# Nanobody side chains at the surface of a glycine N-acyltransferase-like protein

The target was a glycine N-acyltransferase-like protein from Siluroidei.

Target sequence: MKALSKHELKKVLEVLRHYFPKSQEKPDFYRDVIIFTKDESCLRNILTRTDVLDWKQFISLSIDLQHEEMLNAVALNNGVPMNKICTSHVMSLEDPSNLPADKLSIQVSSVKESHVALINSAWKFGKGEFTEPMVRNMILNYPSCCLLDSEGQLVSWILSYASCAMGMLYTMPEHRQKGYAKALVTTMAKKLHSEGYPVYCLVEEENQLSYSLLKSLGFTMDPSYRTAWIKFN

Starting nanobody, numbered sequentially along the chain: EVQLVESGGGLVQPGRSLTLSCAASGFTSNVLLQGWYRQAPGKQRELVAAILGRRTEYADSVKGRFTISRDNAKNSIYLQMNSLRPEDTALYYCARLTLGSSGSLQLYWGQGTQVTVSS

Predicted structure:
Amino acid sequence: MKALSKHELKKVLEVLRHYFPKSQEKPDFYRDVIIFTKDESCLRNILTRTDVLDWKQFISLSIDLQHEEMLNAVALNNGVPMNKICTSHVMSLEDPSNLPADKLSIQVSSVKESHVALINSAWKFGKGEFTEPMVRNMILNYPSCCLLDSEGQLVSWILSYASCAMGMLYTMPEHRQKGYAKALVTTMAKKLHSEGYPVYCLVEEENQLSYSLLKSLGFTMDPSYRTAWIKFN
Amino acid sequence: EVQLVESGGGLVQPGRSLTLSCAASGFTSNVLLQGWYRQAPGKQRELVAAILGRRTEYADSVKGRFTISRDNAKNSIYLQMNSLRPEDTALYYCARLTLGSSGSLQLYWGQGTQVTVSS
Repeated sequence: MKALSKHELKKVLEVLRHYFPKSQEKPDFYRDVIIFTKDESCLRNILTRTDVLDWKQFISLSIDLQHEEMLNAVALNNGVPMNKICTSHVMSLEDPSNLPADKLSIQVSSVKESHVALINSAWKFGKGEFTEPMVRNMILNYPSCCLLDSEGQLVSWILSYASCAMGMLYTMPEHRQKGYAKALVTTMAKKLHSEGYPVYCLVEEENQLSYSLLKSLGFTMDPSYRTAWIKFN
Repeated sequence: EVQLVESGGGLVQPGRSLTLSCAASGFTSNVLLQGWYRQAPGKQRELVAAILGRRTEYADSVKGRFTISRDNAKNSIYLQMNSLRPEDTALYYCARLTLGSSGSLQLYWGQGTQVTVSS
């Protein structure tokens, strides 16, 4: 496996910039970018010389942890303090087609815009109206799955970030330990794969429950690869 | 061995149409992005169209004239090019970006197929 060359990395970042998010149609504050390069010098030059990031807006980034100090320096030169949220591993599944069928009788639905406030408030990293636009963008523009009770209320859900990573897997406390998380991850993985999306997520290092669940479903990771999730503004 | 093989290029008159194809083989990793780039004489390689899941993106210069599509069963992507102009003359490359479980990225290019739009 080879690291990307400086030229190849620039091409990848140009594609990812154009692909997530569409700045002309949506505010940059819902941008959620994952950067996978090992080439710190090239990354620093790109972040310094181009307007890839609008430092006046809300920015959500996941990068290789080794670049944290460089990113902090770039952000300080733009007058913006860095807020490190967590450290995670990338877990992925190449082919979900062999996952067992969902054993639950509950119909899986997509998340709706009316659910934004609840999902934002239940999200560990939610910050009220500050993060609500990001959650709204995820619901409106990316795949999701949820379970509803007989009264139509949200019981459990999973979303996709703008980076296409699965995330915000949540089950209401009174509905836990019923296999809902496993069923949702299975359904979402199959949905993403069939629609041509990659099947992966970022799992916090401390989140043993999510790790164990994903491992049981055949997701894999490199334990030595660590990402930092960082927010600005 | 992974491969991307473009086809469908040629010499056409302005206003005509072409369909480019790119067949992929040997890939086992998650696909993050697939797309078409082009390089005109004396210019840098530029994005033409990209597809990820149900989302598509186009260069401004080709919006409304070009359409990218995907056939997962044939492991292929296509570029339908309508209303071709002389400025669309370029070497067209298929690209595929893959994501491994380690967070590693691999960018693959095809050999390119020439499109020439001339009277």

All structures, and the direction of every change in binding, came from computation and were not checked by experiment.

## CDR2 and the surface around target Y19

The first swap, G53P in CDR2, was predicted to be harmful. Binder G53 had formed a backbone-to-backbone hydrogen bond with target G196, whereas the proline variant could not be placed reliably on the target. Proline lacks an amide hydrogen and cannot adopt many of the conformations open to glycine, so it probably disturbed this close approach of the two chains. The starting design remained the incumbent, the best design so far and the basis for the next variant.

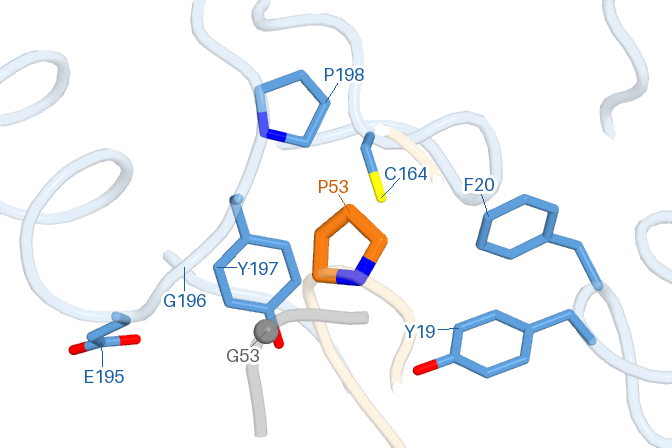
G53P laid onto the earlier pose near target E195, G196 and Y197, with the old residue in gray, the new one in orange and target residues in blue. In every panel, a dashed line is a polar contact in that particular model; some don't hold up in repeat predictions, and the text doesn't count them.

L52R, at the adjacent CDR2 position, was also predicted to be harmful. The leucine had rested against target Y19, C164 and Y197, and its backbone had hydrogen-bonded to Y19. No dependable binding pose emerged with arginine, whose long, charged side chain plausibly suited this largely nonpolar patch poorly.

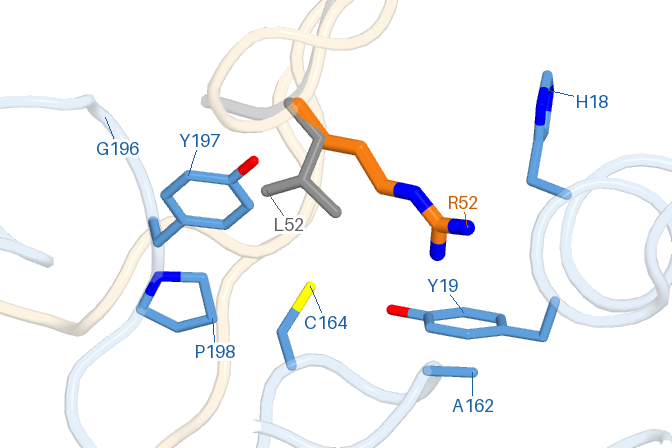
L52R beside target Y19, C164 and Y197.

In CDR1, the prediction for L33S was harmful as well. Binder L33 had lain against V15 and Y19 on a target helix, and the variant's position on the target was uncertain. Serine may have been too small to cover that helical surface.

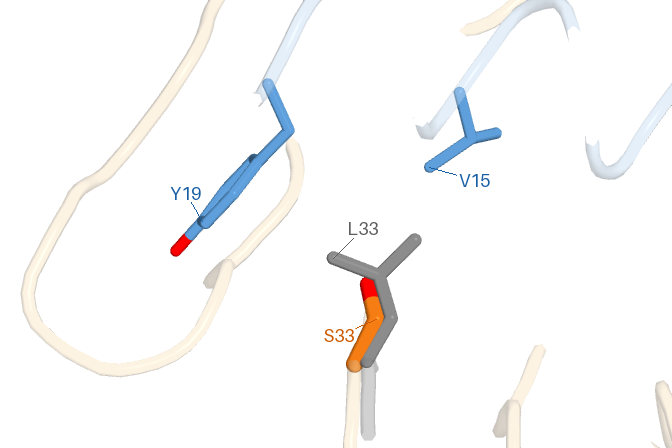
L33S laid onto the earlier pose, with target V15 and Y19.

Back in CDR2, L52F was predicted to be harmful. Phenylalanine preserved the hydrophobic character with which leucine had met target Y19, C164 and Y197, yet it gave no trustworthy model of the complex. Together with the arginine variant, this suggested that size and shape mattered here, and that a rigid ring was hard to accommodate.

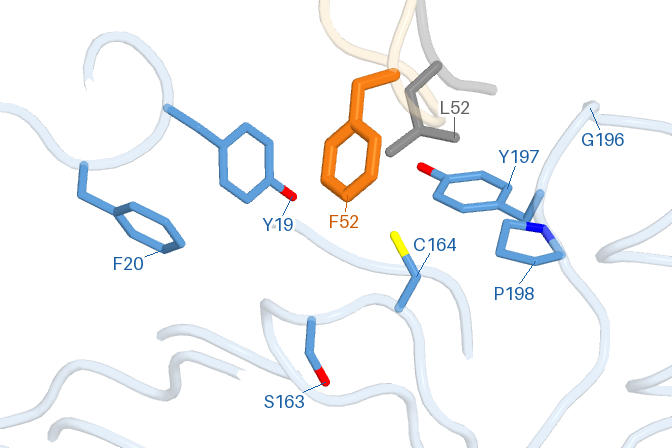
L52F among target Y19, C164, Y197 and P198.

## CDR3 and the neighbouring loops

The CDR3 swap S101R was predicted to be harmful relative to the starting design. The small serine had sat against target T220, while the arginine variant had no well-defined pose. Limited room beside this stretch of the target was one possible cause, although the added charge could also have contributed.

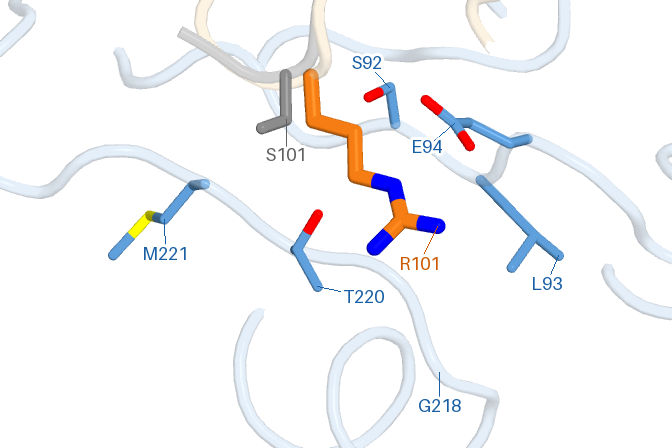
S101R laid onto the earlier pose near target E94, T220 and M221.

V31T, in CDR1, was predicted to be helpful, and this variant became the incumbent. Threonine resembles valine in shape but carries a hydroxyl in place of a methyl group, and both only grazed target G196, Y197 and P198. The differences lay elsewhere: binder N30 gained packing against target V199, binder S101 shifted from target T220 to M221, and binder R55 lost its hydrogen bond and packing with target Y142. These mixed changes did not clearly explain the gain.

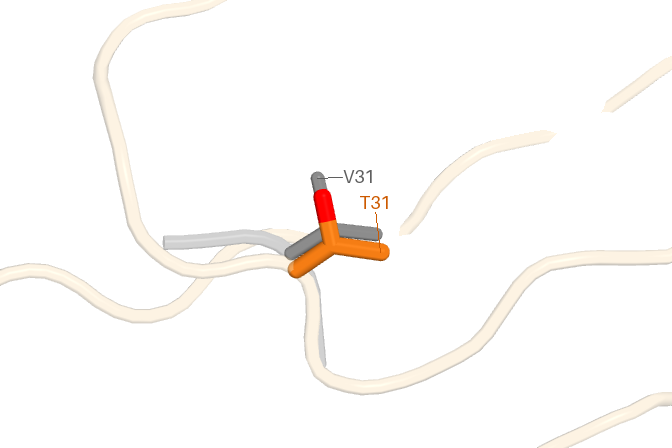
V31T, with no target residue close enough to be drawn.

Against the new incumbent, S101I was predicted to be strongly harmful. The CDR3 serine had been in contact with target M221, and with isoleucine the complex could no longer be modelled with confidence. Since both a charged and a hydrophobic replacement had fared badly, bulk seemed a likelier shared cause than charge.

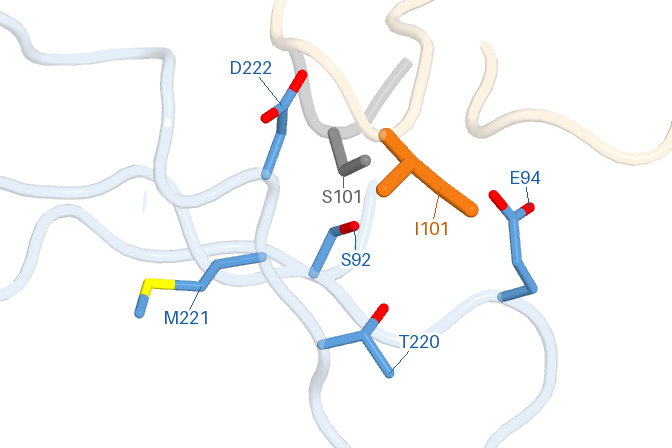
S101I near target T220, M221 and D222.

A variant combining R55W in CDR2 with G103Y in CDR3 was predicted to be harmful. Binder G103 had only brushed target F36 and Y225. The tyrosine reached much further, packing against target V90, D222 and Y225 and hydrogen-bonding to S92 and the backbones of V90 and T220. Binder R55, however, had leaned on target Y19 and hydrogen-bonded to its backbone, whereas tryptophan scarcely reached target H18. Binder N30, E57 and L99 also lost packing with target V199, Y19 and Y200, respectively. The losses may have outweighed the tyrosine's new contacts, but neither swap was tested alone.

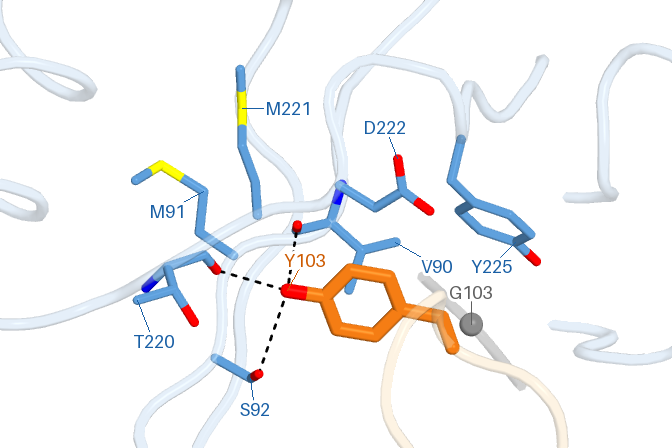
G103Y with target V90, S92, T220, D222 and Y225.

Further along CDR3, L107W was predicted to be very harmful. Leucine had made only glancing contact with target L4, E8 and V12, and the tryptophan variant yielded no reliable pose. Light contact need not imply an empty pocket, and the large indole may have crowded the target helix or disturbed the binder's own loop.

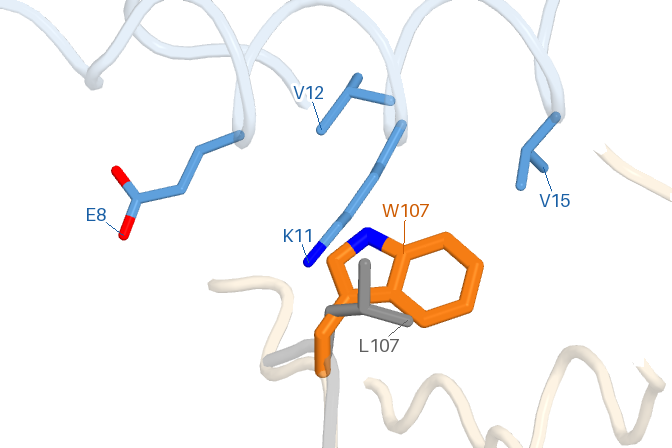
L107W facing target E8, K11, V12 and V15.

## CDR1 and CDR2 between target Y19 and P198

T31Y in CDR1 and R55N in CDR2 were together predicted to be strongly harmful. Binder T31 had lain at the fringe of target G196, Y197 and P198, while R55 had engaged target Y19 through packing and a hydrogen bond to its backbone. The variant could not be positioned with any certainty. Tyrosine might have been too large for its site, or asparagine too short to replace arginine, and the two effects could not be separated.

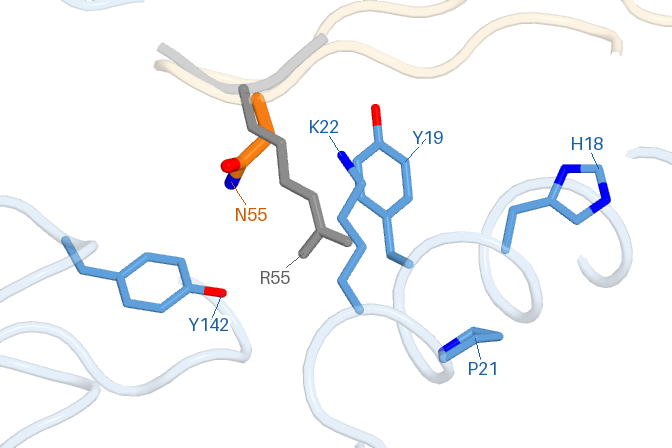
R55N near target H18, Y19 and Y142.

The pairing of T28Q in CDR1 with L52I in CDR2 was likewise predicted to be very harmful. Binder T28 had hardly met target E94, whereas L52 had been seated against target Y19 and C164. No convincing complex was obtained. Isoleucine branches closer to the backbone than leucine, so the result was consistent with a shape requirement at position 52, though T28Q could also have been responsible.

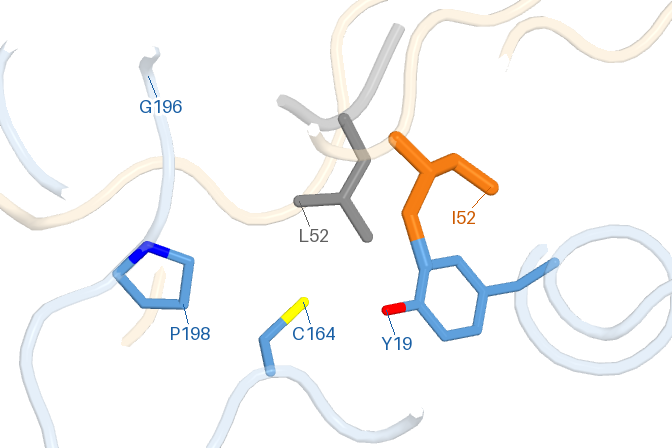
L52I beside target Y19, C164, G196 and P198.

The single CDR1 swap L32F was predicted to be helpful and joined V31T in the incumbent. Leucine had packed against target P198; phenylalanine kept that contact and extended to target Y200. Aromatic rings associate favourably with both proline and tyrosine, which probably made this a suitable place for a broader side chain. Elsewhere, binder Y37 and R55 gained packing with target K11 and Y142, respectively, while binder N30 lost its packing with target V199.

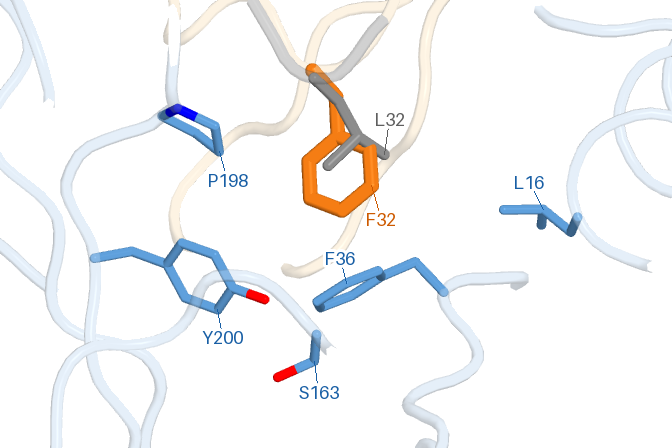
L32F among target F36, P198 and Y200.

## The CDR3 tip and the helix-facing surface

S102Y, in CDR3, was predicted to be harmful. The serine had contacted target D222 and used its backbone to hydrogen-bond to target K38. Tyrosine retained the D222 contact but not the hydrogen bond, and packing was also lost between binder S101 and target M221 and between binder R55 and target Y142. Accommodating the ring may have displaced the loop.

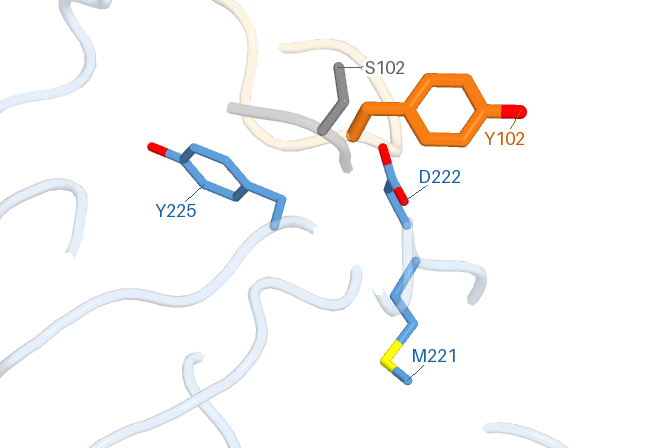
S102Y beside target M221, D222 and Y225.

For N30Y in CDR1 combined with A50Q in CDR2, the predicted effect was strongly harmful. Binder N30 had packed against target P198 and hydrogen-bonded to the backbone of V199. Tyrosine spread across target S92, P198 and Y200 but lacked that bond. At binder position 50, alanine and glutamine alike only skimmed target V15. In the binder framework, R45 lost its backbone hydrogen bond to target K11, and L47 lost its packing with target V15. Broader packing apparently did not repay these losses, although neither swap could be blamed individually.

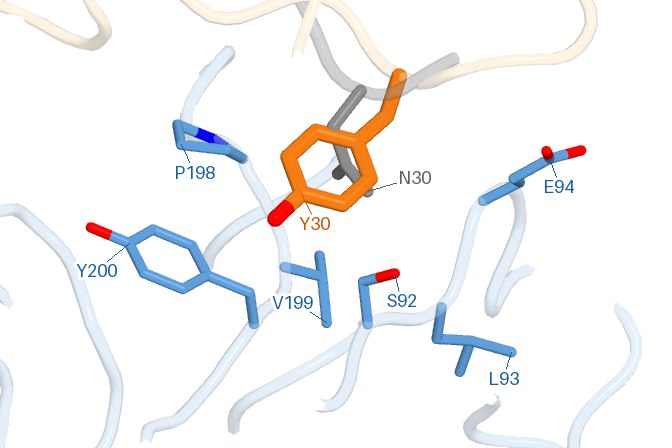
N30Y with target S92, P198, V199 and Y200.

L33T in CDR1 and E57T in CDR2 were jointly predicted to be helpful, and both entered the incumbent. Binder L33 had rested on target V15, whereas T33 lay against target H18. Binder E57 had packed against and hydrogen-bonded to that histidine, which T57 only just reached. Framework L47 moved from target V15 to E14, and binder Y37 and R45 lost their respective packing and hydrogen bond with target K11. The binder may have settled differently along the helix, with threonine at position 33 offering a packing methyl group that serine had lacked. The contacts alone did not account for the gain, however, and the credit belonged to the pair.

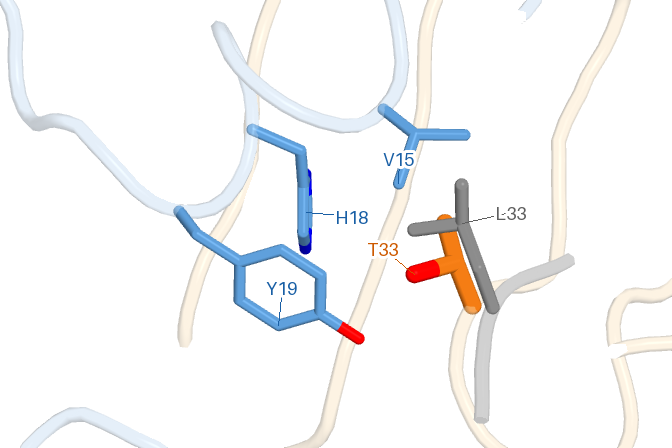
L33T facing target V15, H18 and Y19.

In CDR3, S101T was predicted to be harmless, leaving expected binding essentially unchanged, and the incumbent was retained. Serine had packed against target M221, while threonine made only faint contact with target S92, T220, D222 and Y225. Binder L47 also lost its packing with target E14. The position seemed to tolerate an extra methyl group, though not the greater bulk of isoleucine or arginine.

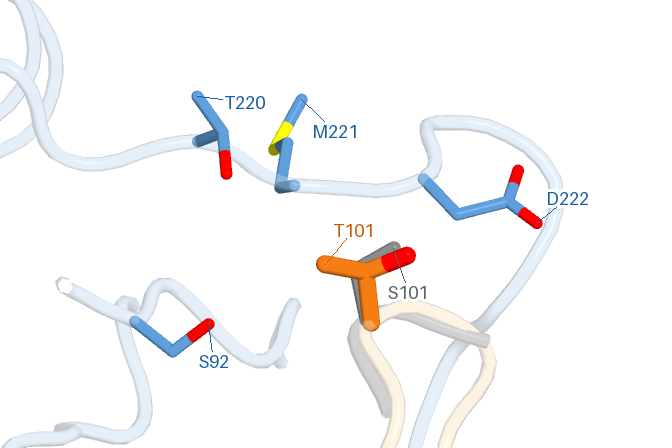
S101T near target S92, T220, M221 and D222.

## The interface as a whole

The best design carried V31T, L32F, L33T and E57T. It was predicted to bind far better than the starting nanobody, and its interface was modelled with confidence.

Final sequence: EVQLVESGGGLVQPGRSLTLSCAASGFTSNTFTQGWYRQAPGKQRELVAAILGRRTTYADSVKGRFTISRDNAKNSIYLQMNSLRPEDTALYYCARLTLGSSGSLQLYWGQGTQVTVSS

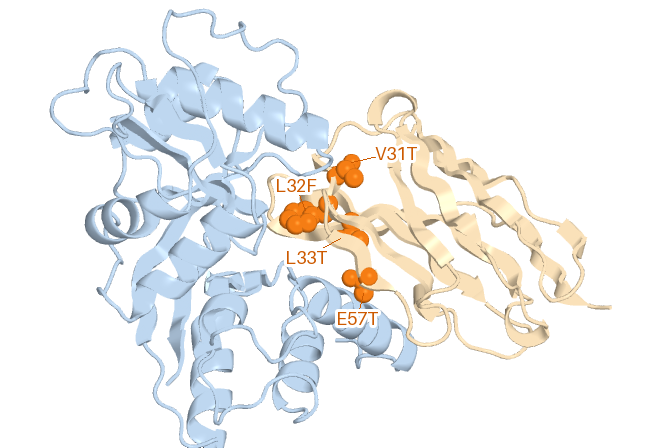
The whole final complex, with the target in pale blue, the binder in pale orange and the side chains that differ from the start as orange spheres.

In CDR1, the predictions favoured an aromatic side chain at position 32, where phenylalanine ultimately contacted target Y19, F36, P198 and Y200. Around it they favoured compact polar residues: N30, hydrogen-bonded to the backbone of target V199, threonine at 31, and threonine at 33 against target H18, the last supported only in combination with T57.

In CDR2, the preferred design kept leucine at 52 against target C164 and glycine at 53 for its backbone bond to target G196. Binder R54 formed a salt bridge with target E195, and binder R55 met target Y142 and the backbone of A162. Framework R70 and N72 hydrogen-bonded to the target backbone at E195 and S194. CDR3 supplied hydrophobic L99 and L105 against target F36, and favoured small residues at 101 and 102, beside target M221 and K38. The roles of binder R54, R70, N72, L99 and L105 rested on modelled contacts alone, since none was swapped.

The predictions argued against proline at binder position 53, serine at 33, arginine or phenylalanine at 52, bulky residues at 101 and 102, and tryptophan at 107. Replacing N30 or R55 was also disfavoured, though only in paired swaps. Overall, they favoured preserving the hydrogen bonds to the backbone of the target's G196 to V199 loop and adding bulk selectively, where a ring could lie against target P198 and Y200.